Biochemist: What is the target, and where does the antibody sit on it?

Structural biologist: It is an acyl carrier protein from Actinomycetes. The site is mostly helical, with some neighbouring loop residues. Structures and outcomes here are all computed by a model, so real binding may differ.

Biochemist: Here is the target sequence: MSTDTIEAVRGVVAQHAALERDPATLAPDDDLFDAGMTSHRSVNLMMALEEELDVEFPDSALTRETFTSLRSIATAVDQVRG

And the starting Fv, our initial reference: VH: EVQLVESGGGLVQPGGSLRLSCAASGFTFSDYFMSWVRQAPGKGLEWVSVIWDNGITNYADSVKGRFTISRHNSKNTLYLQMNSLRAEDTAVYYCARLEDEDDVWGQGTTVTVSS VL: DIVMTQSPSFLSASVGDRVTITCRASQGNAIYLAWYQQKPGKAPKLLIYAADKLASGVPSRFSGSGSGTEFTLTISSLQPEDFATYYCQQETFKLPTTFGQGTKLEIK

Backbone model:
Amino acid sequence: MSTDTIEAVRGVVAQHAALERDPATLAPDDDLFDAGMTSHRSVNLMMALEEELDVEFPDSALTRETFTSLRSIATAVDQVRG
Amino acid sequence: EVQLVESGGGLVQPGGSLRLSCAASGFTFSDYFMSWVRQAPGKGLEWVSVIWDNGITNYADSVKGRFTISRHNSKNTLYLQMNSLRAEDTAVYYCARLEDEDDVWGQGTTVTVSS
Amino acid sequence: DIVMTQSPSFLSASVGDRVTITCRASQGNAIYLAWYQQKPGKAPKLLIYAADKLASGVPSRFSGSGSGTEFTLTISSLQPEDFATYYCQQETFKLPTTFGQGTKLEIK
């Protein structure tokens, strides 16, 4: 997992997750649902990540655990990319 | 006050069609995904369909190909077009905005499919 | 297909009892789990959202727990108004809503 992937994910979160706090203040392991992301917004975020990062998440990655933090999302993106 | 009011239910013969409507008020309708949930007499709740705020739709397997969900955002109205109706579609149909803690249900409209 | 199975389907209990209802998902990919109460002729009422958070206006005798594939609704001291049918509901990234078959709670 690269720091570049975490920062790419942060950019998408900033545009699509509708958090109540500045995404720049999120640590990689901070819980996005605790930061205000609803289940609806997590689905929108998943779709935005696929579009903007040109990835397709496998069914095994489509879990709440994967979408809990910037790091867990970035790990899944890196795994898809190989 | 947030409200959802369903209409368009009635008695219809097998193979027939009905269009259900749900009038929404008290919130910015275009910002939310909207769902239809049904309940057959004496049975449990069954999700039917959802339409996302971006217009993407999903359907339960039991209605796929026969039902079409749609929305008209400037009229604050959700629709369910039901074609090729069957006896097992007999139910109370609820319009719902299912958003985590911010859950809203209508009172339901009854569809009866019978000869 | 994602299946939510509640147990028991039917429960008879007395006022004051502690009641536990379990919901099992066929897959552990839920992003959201809720519990609803429904009385005859009425729309469902949200009790618990996000597996363990109490909805506004719901008495504290209701609680939820669980994760993955197994979730539990508990009523710590049953009251007369709690006799109803209870449903679990989950969302996943692929299917936004699936309900359990329901648990009917009746007076003993």

Numbering runs sequentially along each chain. Antibody residues carry VH or VL, and all others are the target's. What happens with VH D53E + VL A30G + VL E91R?

Structural biologist: That candidate ranks far worse. In the reference, VL Glu91 hydrogen-bonds to Ser39, VH Asp53 grazes Arg41 and Asn44, and VL Ala30 makes no lasting contact. Reversing the charge beside Ser39 may be costly, but the model cannot place the candidate reliably.

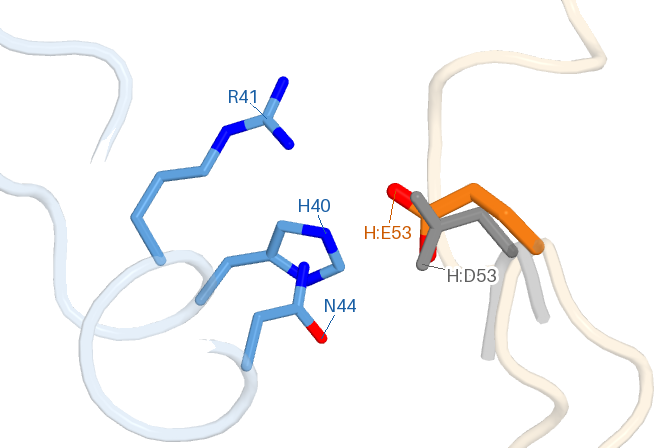
VH D53E laid onto the reference pose near His40, Arg41 and Asn44, with the old side chain gray, the new one orange and target residues blue. Here and below, any dashes link polar atoms that lie close in one sampled model; the description keeps to bonds found in a majority of the models.

Biochemist: What about VH W52E + VH I56D + VH L98D?

Structural biologist: It is predicted to bind more weakly, and its pose is uncertain. VH Trp52 rests against His40 and Val43 in the reference, and VH Ile56 against Met47, while VH Leu98 has no stable contact. Acids probably suit that largely nonpolar surface poorly.

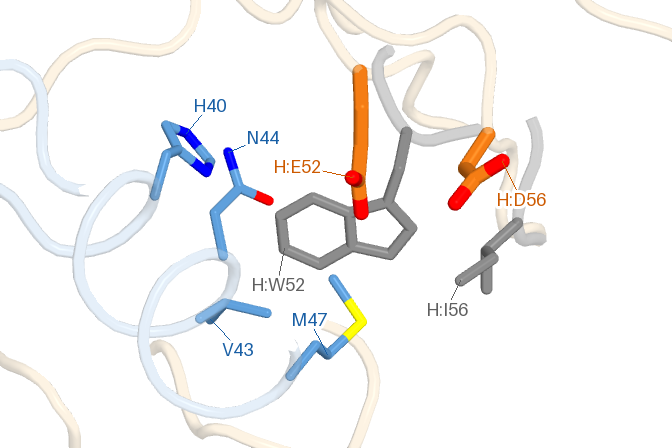
VH W52E + VH I56D with His40, Val43, Asn44 and Met47.

Biochemist: And VH F33Y + VH D53T + VH D100N?

Structural biologist: This scores below the reference, with no dependable pose. The edits add a hydroxyl to VH Phe33, which lies against His40, and remove two negative charges. VH Asp100 hydrogen-bonds to Ser39's backbone and side chain, and a neutral amide may accept those bonds less well.

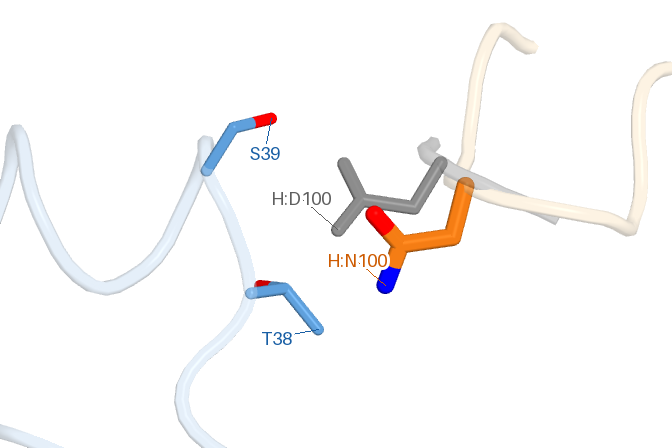
VH D100N laid onto the reference pose beside Thr38 and Ser39.

Biochemist: How does VH E99D + VL I31A + VL Y32D fare?

Structural biologist: By the model, it is much less likely to bind. VL Ile31 normally contacts Ser39 and Arg64, VL Tyr32 contacts Ser39, and VH Glu99 just reaches Thr38 and His40. Shortening them all could strip away packing, though the new pose is too uncertain to tell.

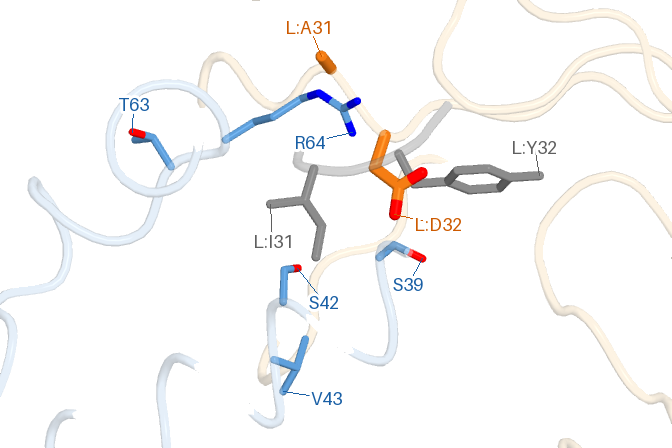
VL I31A + VL Y32D laid onto the reference pose near Ser39, Val43 and Arg64.

Biochemist: Take VH D31N + VH F33I + VL I31T.

Structural biologist: It ranks about level, so the reference stays. VH Asn31 gains a backbone hydrogen bond to Arg41, and VH Ile33 touches Arg41 as well as His40. VL Thr31 trades packing for a hydrogen bond to Ser39, while VH Asp100 loses its bond to that side chain. Gains and losses may cancel.

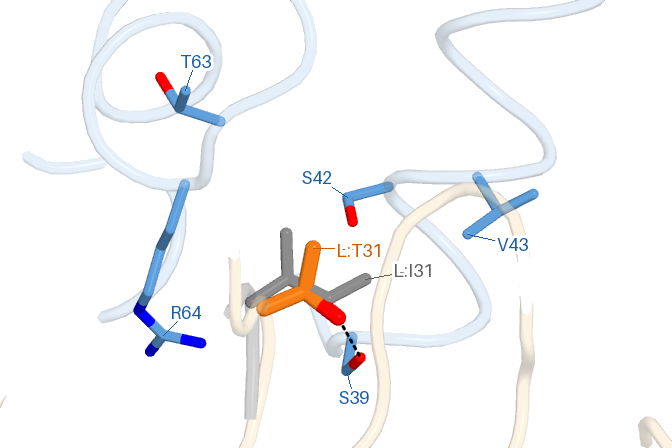
VL I31T with Ser39, Ser42, Val43 and Arg64.

Biochemist: What does VH F33W + VH W52L + VL I31V do?

Structural biologist: It is predicted to bind far more tightly and becomes the reference. VH Trp33 keeps His40, takes over Val43 from VH Trp52, and hydrogen-bonds to Asn44, which phenylalanine's ring cannot do. VH Leu52 meets Met47 instead, so the larger and smaller replacements may complement each other. VL Val31 packs less but retains the backbone bond to Arg64. Nearby, VH Asp53 gains a hydrogen bond to Asn44, and VH Leu98 a backbone bond to His40.

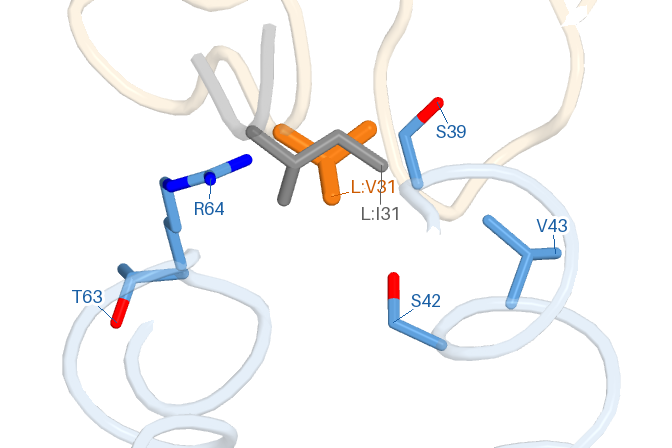
VL I31V with Ser39, Ser42, Val43 and Arg64.

Biochemist: From there, VH E99D + VH D100F + VL K94R?

Structural biologist: That scores far below the new reference. VH Asp99, shorter than glutamate, loses hydrogen bonds to Thr38 and His40, and VH Phe100 lacks those to Ser39. VL Arg94 swaps lysine's salt bridge with Asp59 for one with Glu50 and reaches Met46 and Phe57. Those gains apparently cannot offset the polar losses.

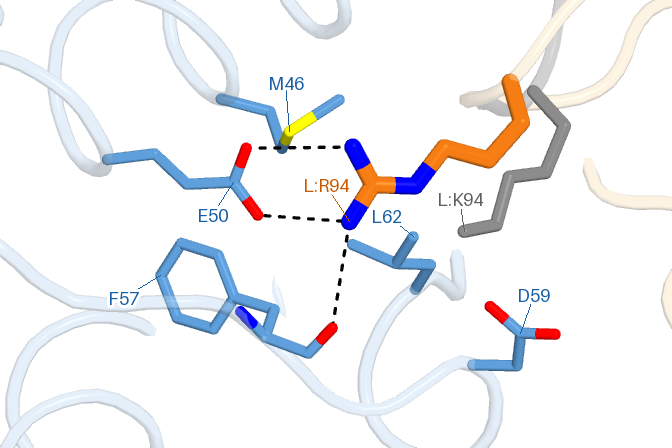
VL K94R with Met46, Glu50, Phe57, Asp59 and Leu62.

Biochemist: How about VH L98A + VL A30D + VL K94Q?

Structural biologist: Binding is predicted to weaken sharply, and no reliable pose emerges. Glutamine lacks the charge that pairs VL Lys94 with Asp59, which is one possible cause. VH Leu98 bonds to His40 through its backbone and VL Ala30 only brushes Arg64, so their roles are unclear.

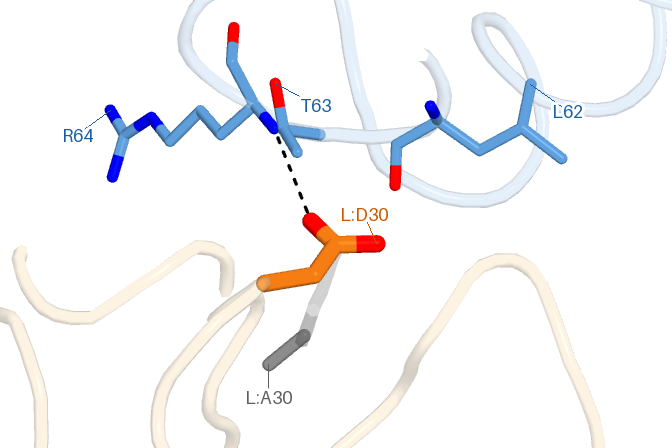
VL A30D with Leu62, Thr63 and Arg64.

Biochemist: And VH W33F + VL V31L + VL Y32M?

Structural biologist: This candidate ranks better and is carried forward. VH Phe33 gives up the hydrogen bond to Asn44 but lies against it, His40 and Val43. The longer VL Leu31 adds packing with Ser39 and Arg64, and VL Met32 keeps tyrosine's contact with Ser39. VL Leu95 reaches Val43, while VH Ile56 leaves Met47. A closer VL fit may be responsible.

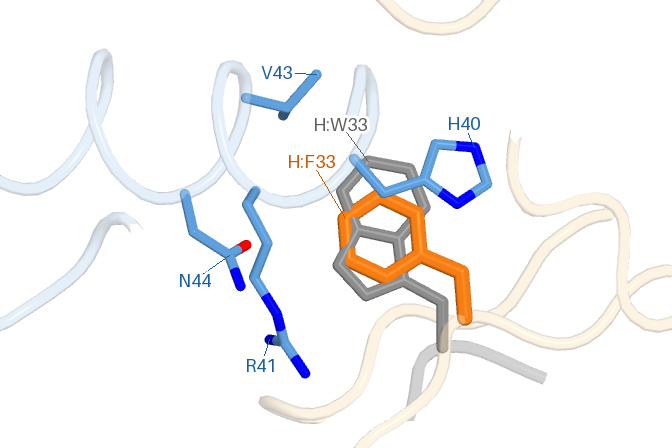
VH W33F with His40, Arg41, Val43 and Asn44.

Biochemist: What comes of VH F33W + VL L31V + VL P96T?

Structural biologist: It scores above the reference and replaces it. VH Trp33 restores the bond to Asn44, VH Ile56 returns to Met47, and VL Val31 touches Ser39 and Val43, keeping its backbone bond to Arg64. VL Thr96, like the proline, has no lasting target contact, so any effect is presumably indirect. With both reversions in place, only VL Y32M + VL P96T separate this from the earlier VH Trp33 reference, so that pair appears helpful together.

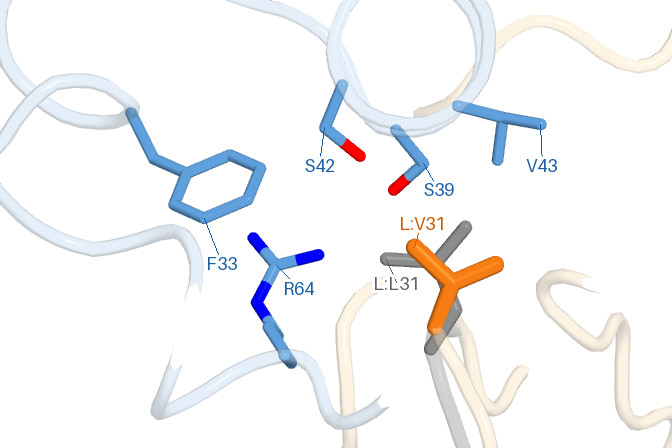
VL L31V with the target's Phe33, Ser39, Ser42, Val43 and Arg64.

Biochemist: Consider VL A50S + VL T92S + VL F93P.

Structural biologist: The model makes it far less likely to bind. VL Phe93 nestles among Val43, Met46, Leu62, Thr63, Arg64 and Phe67, whereas proline reaches only Asp59 and Leu62. The serines replace marginal contacts, so the vacated hydrophobic patch is the likelier cause. VL Lys53 also comes close to the like-charged Arg64.

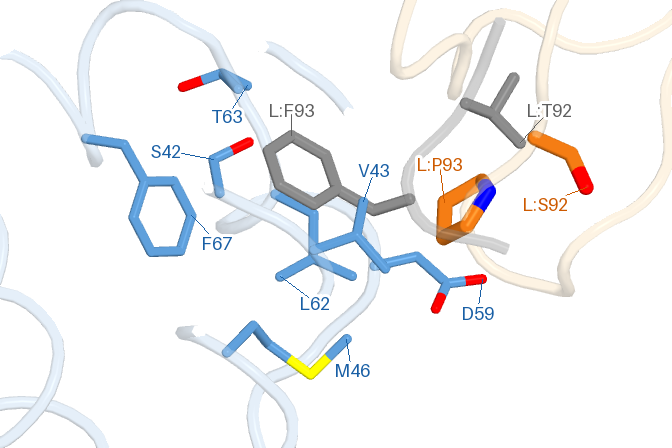
VL F93P + VL T92S with Val43, Met46, Asp59, Leu62 and Phe67.

Biochemist: What of VH D31E + VH D100Y + VL F93A?

Structural biologist: It ranks far worse. VL Ala93 keeps only Leu62, and VH Tyr100 loses the aspartate's hold on Thr38 and Ser39. VH Glu31 drops a faint contact with Arg41. A nonpolar anchor and a polar one go together, so either could account for the decline.

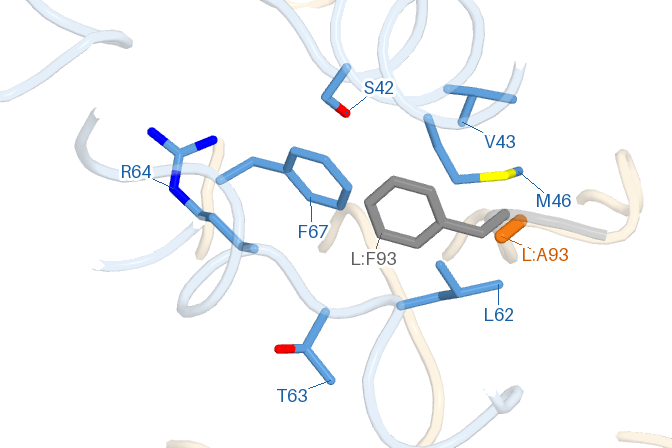
VL F93A with Val43, Met46, Leu62, Arg64 and Phe67.

Biochemist: And VH E99L + VH D100S + VL V31T?

Structural biologist: Much weaker binding is predicted. VH Leu99 makes a backbone bond to Ser39 but loses glutamate's bonds to Thr38 and His40, and VH Ser100 makes no stable contact. VL Thr31 keeps Val43 and Arg64 but leaves Ser39. Removing both acids probably loosens this region, and the bonds from VH Trp33 and VH Asp53 to Asn44 disappear too.

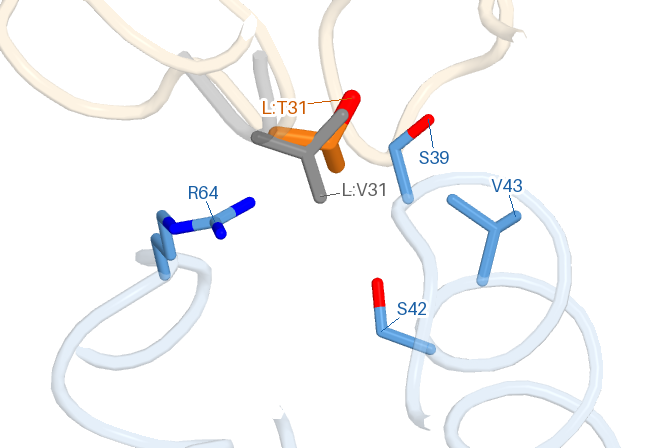
VL V31T with Ser39, Ser42, Val43 and Arg64.

Biochemist: Where does VL V31Y + VL M32Y + VL F93K land?

Structural biologist: It scores far below the reference, and the pose moves. VL Lys93 retains only Leu62, its charge probably ill suited to the hydrophobic patch. VL Tyr31 hydrogen-bonds to Ser42 and touches Val43 and Leu62 but loses the bond to Arg64, while VL Tyr32 stays at Ser39. VL Lys94's salt bridge with Asp59 breaks.

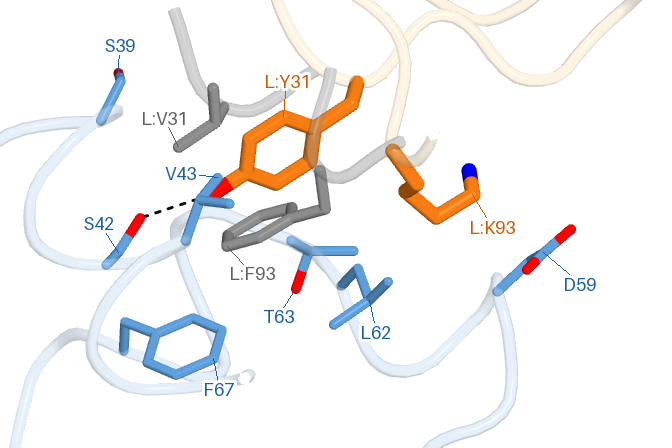
VL F93K + VL V31Y with Ser42, Val43, Asp59, Leu62 and Phe67.

Biochemist: How does VH D31G + VH L52K + VL N29R compare?

Structural biologist: It is less likely to bind, by the model. VL Arg29 reaches Asp59, which the asparagine does not, and VH Gly31 gives up a slight touch on Arg41. VH Lys52 abandons Met47 to hydrogen-bond with Asn44, perhaps displacing VH Trp33 and VH Asp53, which both lose their bonds there. VH Asp53 also loses its salt bridge with Arg41.

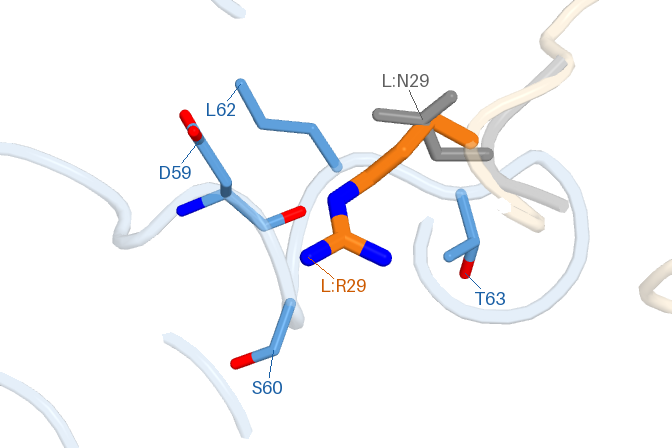
VL N29R with Asp59, Ser60, Leu62 and Thr63.

Biochemist: And VH N54Y + VL N29Y + VL F93L?

Structural biologist: This ranks far worse. VL Leu93 holds Val43, Leu62, Thr63 and Phe67 but misses Met46 and Arg64, suggesting that hydrophobicity without the ring's reach is insufficient. Both tyrosines replace faint contacts, with VH Tyr54 skimming Asn44 and VL Tyr29 meeting Asp59, and they may share the cost.

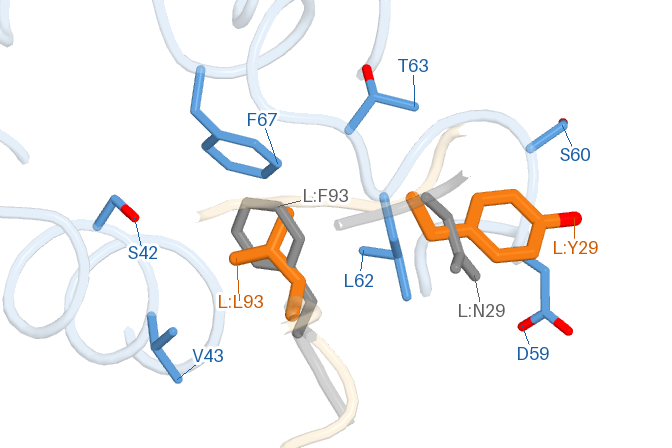
VL F93L + VL N29Y with Val43, Asp59, Leu62, Thr63 and Phe67.

Biochemist: Which design is best overall?

Structural biologist: The one carrying VH F33W + VH W52L + VL I31V + VL Y32M + VL P96T. It ranks far better than the start, and the model is confident in its interface.

Its sequence is: VH: EVQLVESGGGLVQPGGSLRLSCAASGFTFSDYWMSWVRQAPGKGLEWVSVILDNGITNYADSVKGRFTISRHNSKNTLYLQMNSLRAEDTAVYYCARLEDEDDVWGQGTTVTVSS VL: DIVMTQSPSFLSASVGDRVTITCRASQGNAVMLAWYQQKPGKAPKLLIYAADKLASGVPSRFSGSGSGTEFTLTISSLQPEDFATYYCQQETFKLTTTFGQGTKLEIK

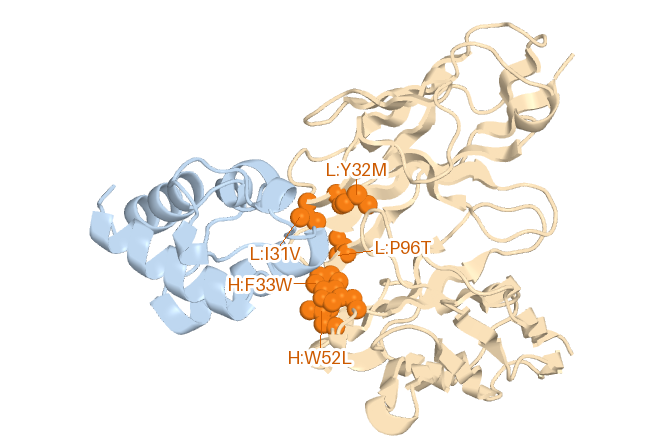
The whole final complex, with the target pale blue, the binder pale orange and side chains that differ from the start as orange spheres.

Biochemist: So what does this target want from a binder?

Structural biologist: Since the edits come in groups, each position's role is an inference. The predictions favor an aromatic ring at VL 93, filling the patch around Val43, Met46, Leu62 and Phe67, with VL Lys94 pairing with Asp59. They also favor acids: VH Glu99 and VH Asp100 bonding to Thr38, Ser39 and His40, VL Glu91 beside them, and VH Asp53 facing Arg41 and Asn44.

An aromatic at VH 33 suits His40, Val43 and Asn44, with tryptophan adding a hydrogen bond. Aliphatic side chains at VH 52 and VH 56 cover Met47. At VL 31, valine or leucine fits while the backbone bonds to Arg64, with methionine at VL 32 against Ser39.

The predictions argue against shrinking or charging VL Phe93, removing the acids around Ser39, putting charges beside Met47, or gaining peripheral contacts at the expense of these central ones.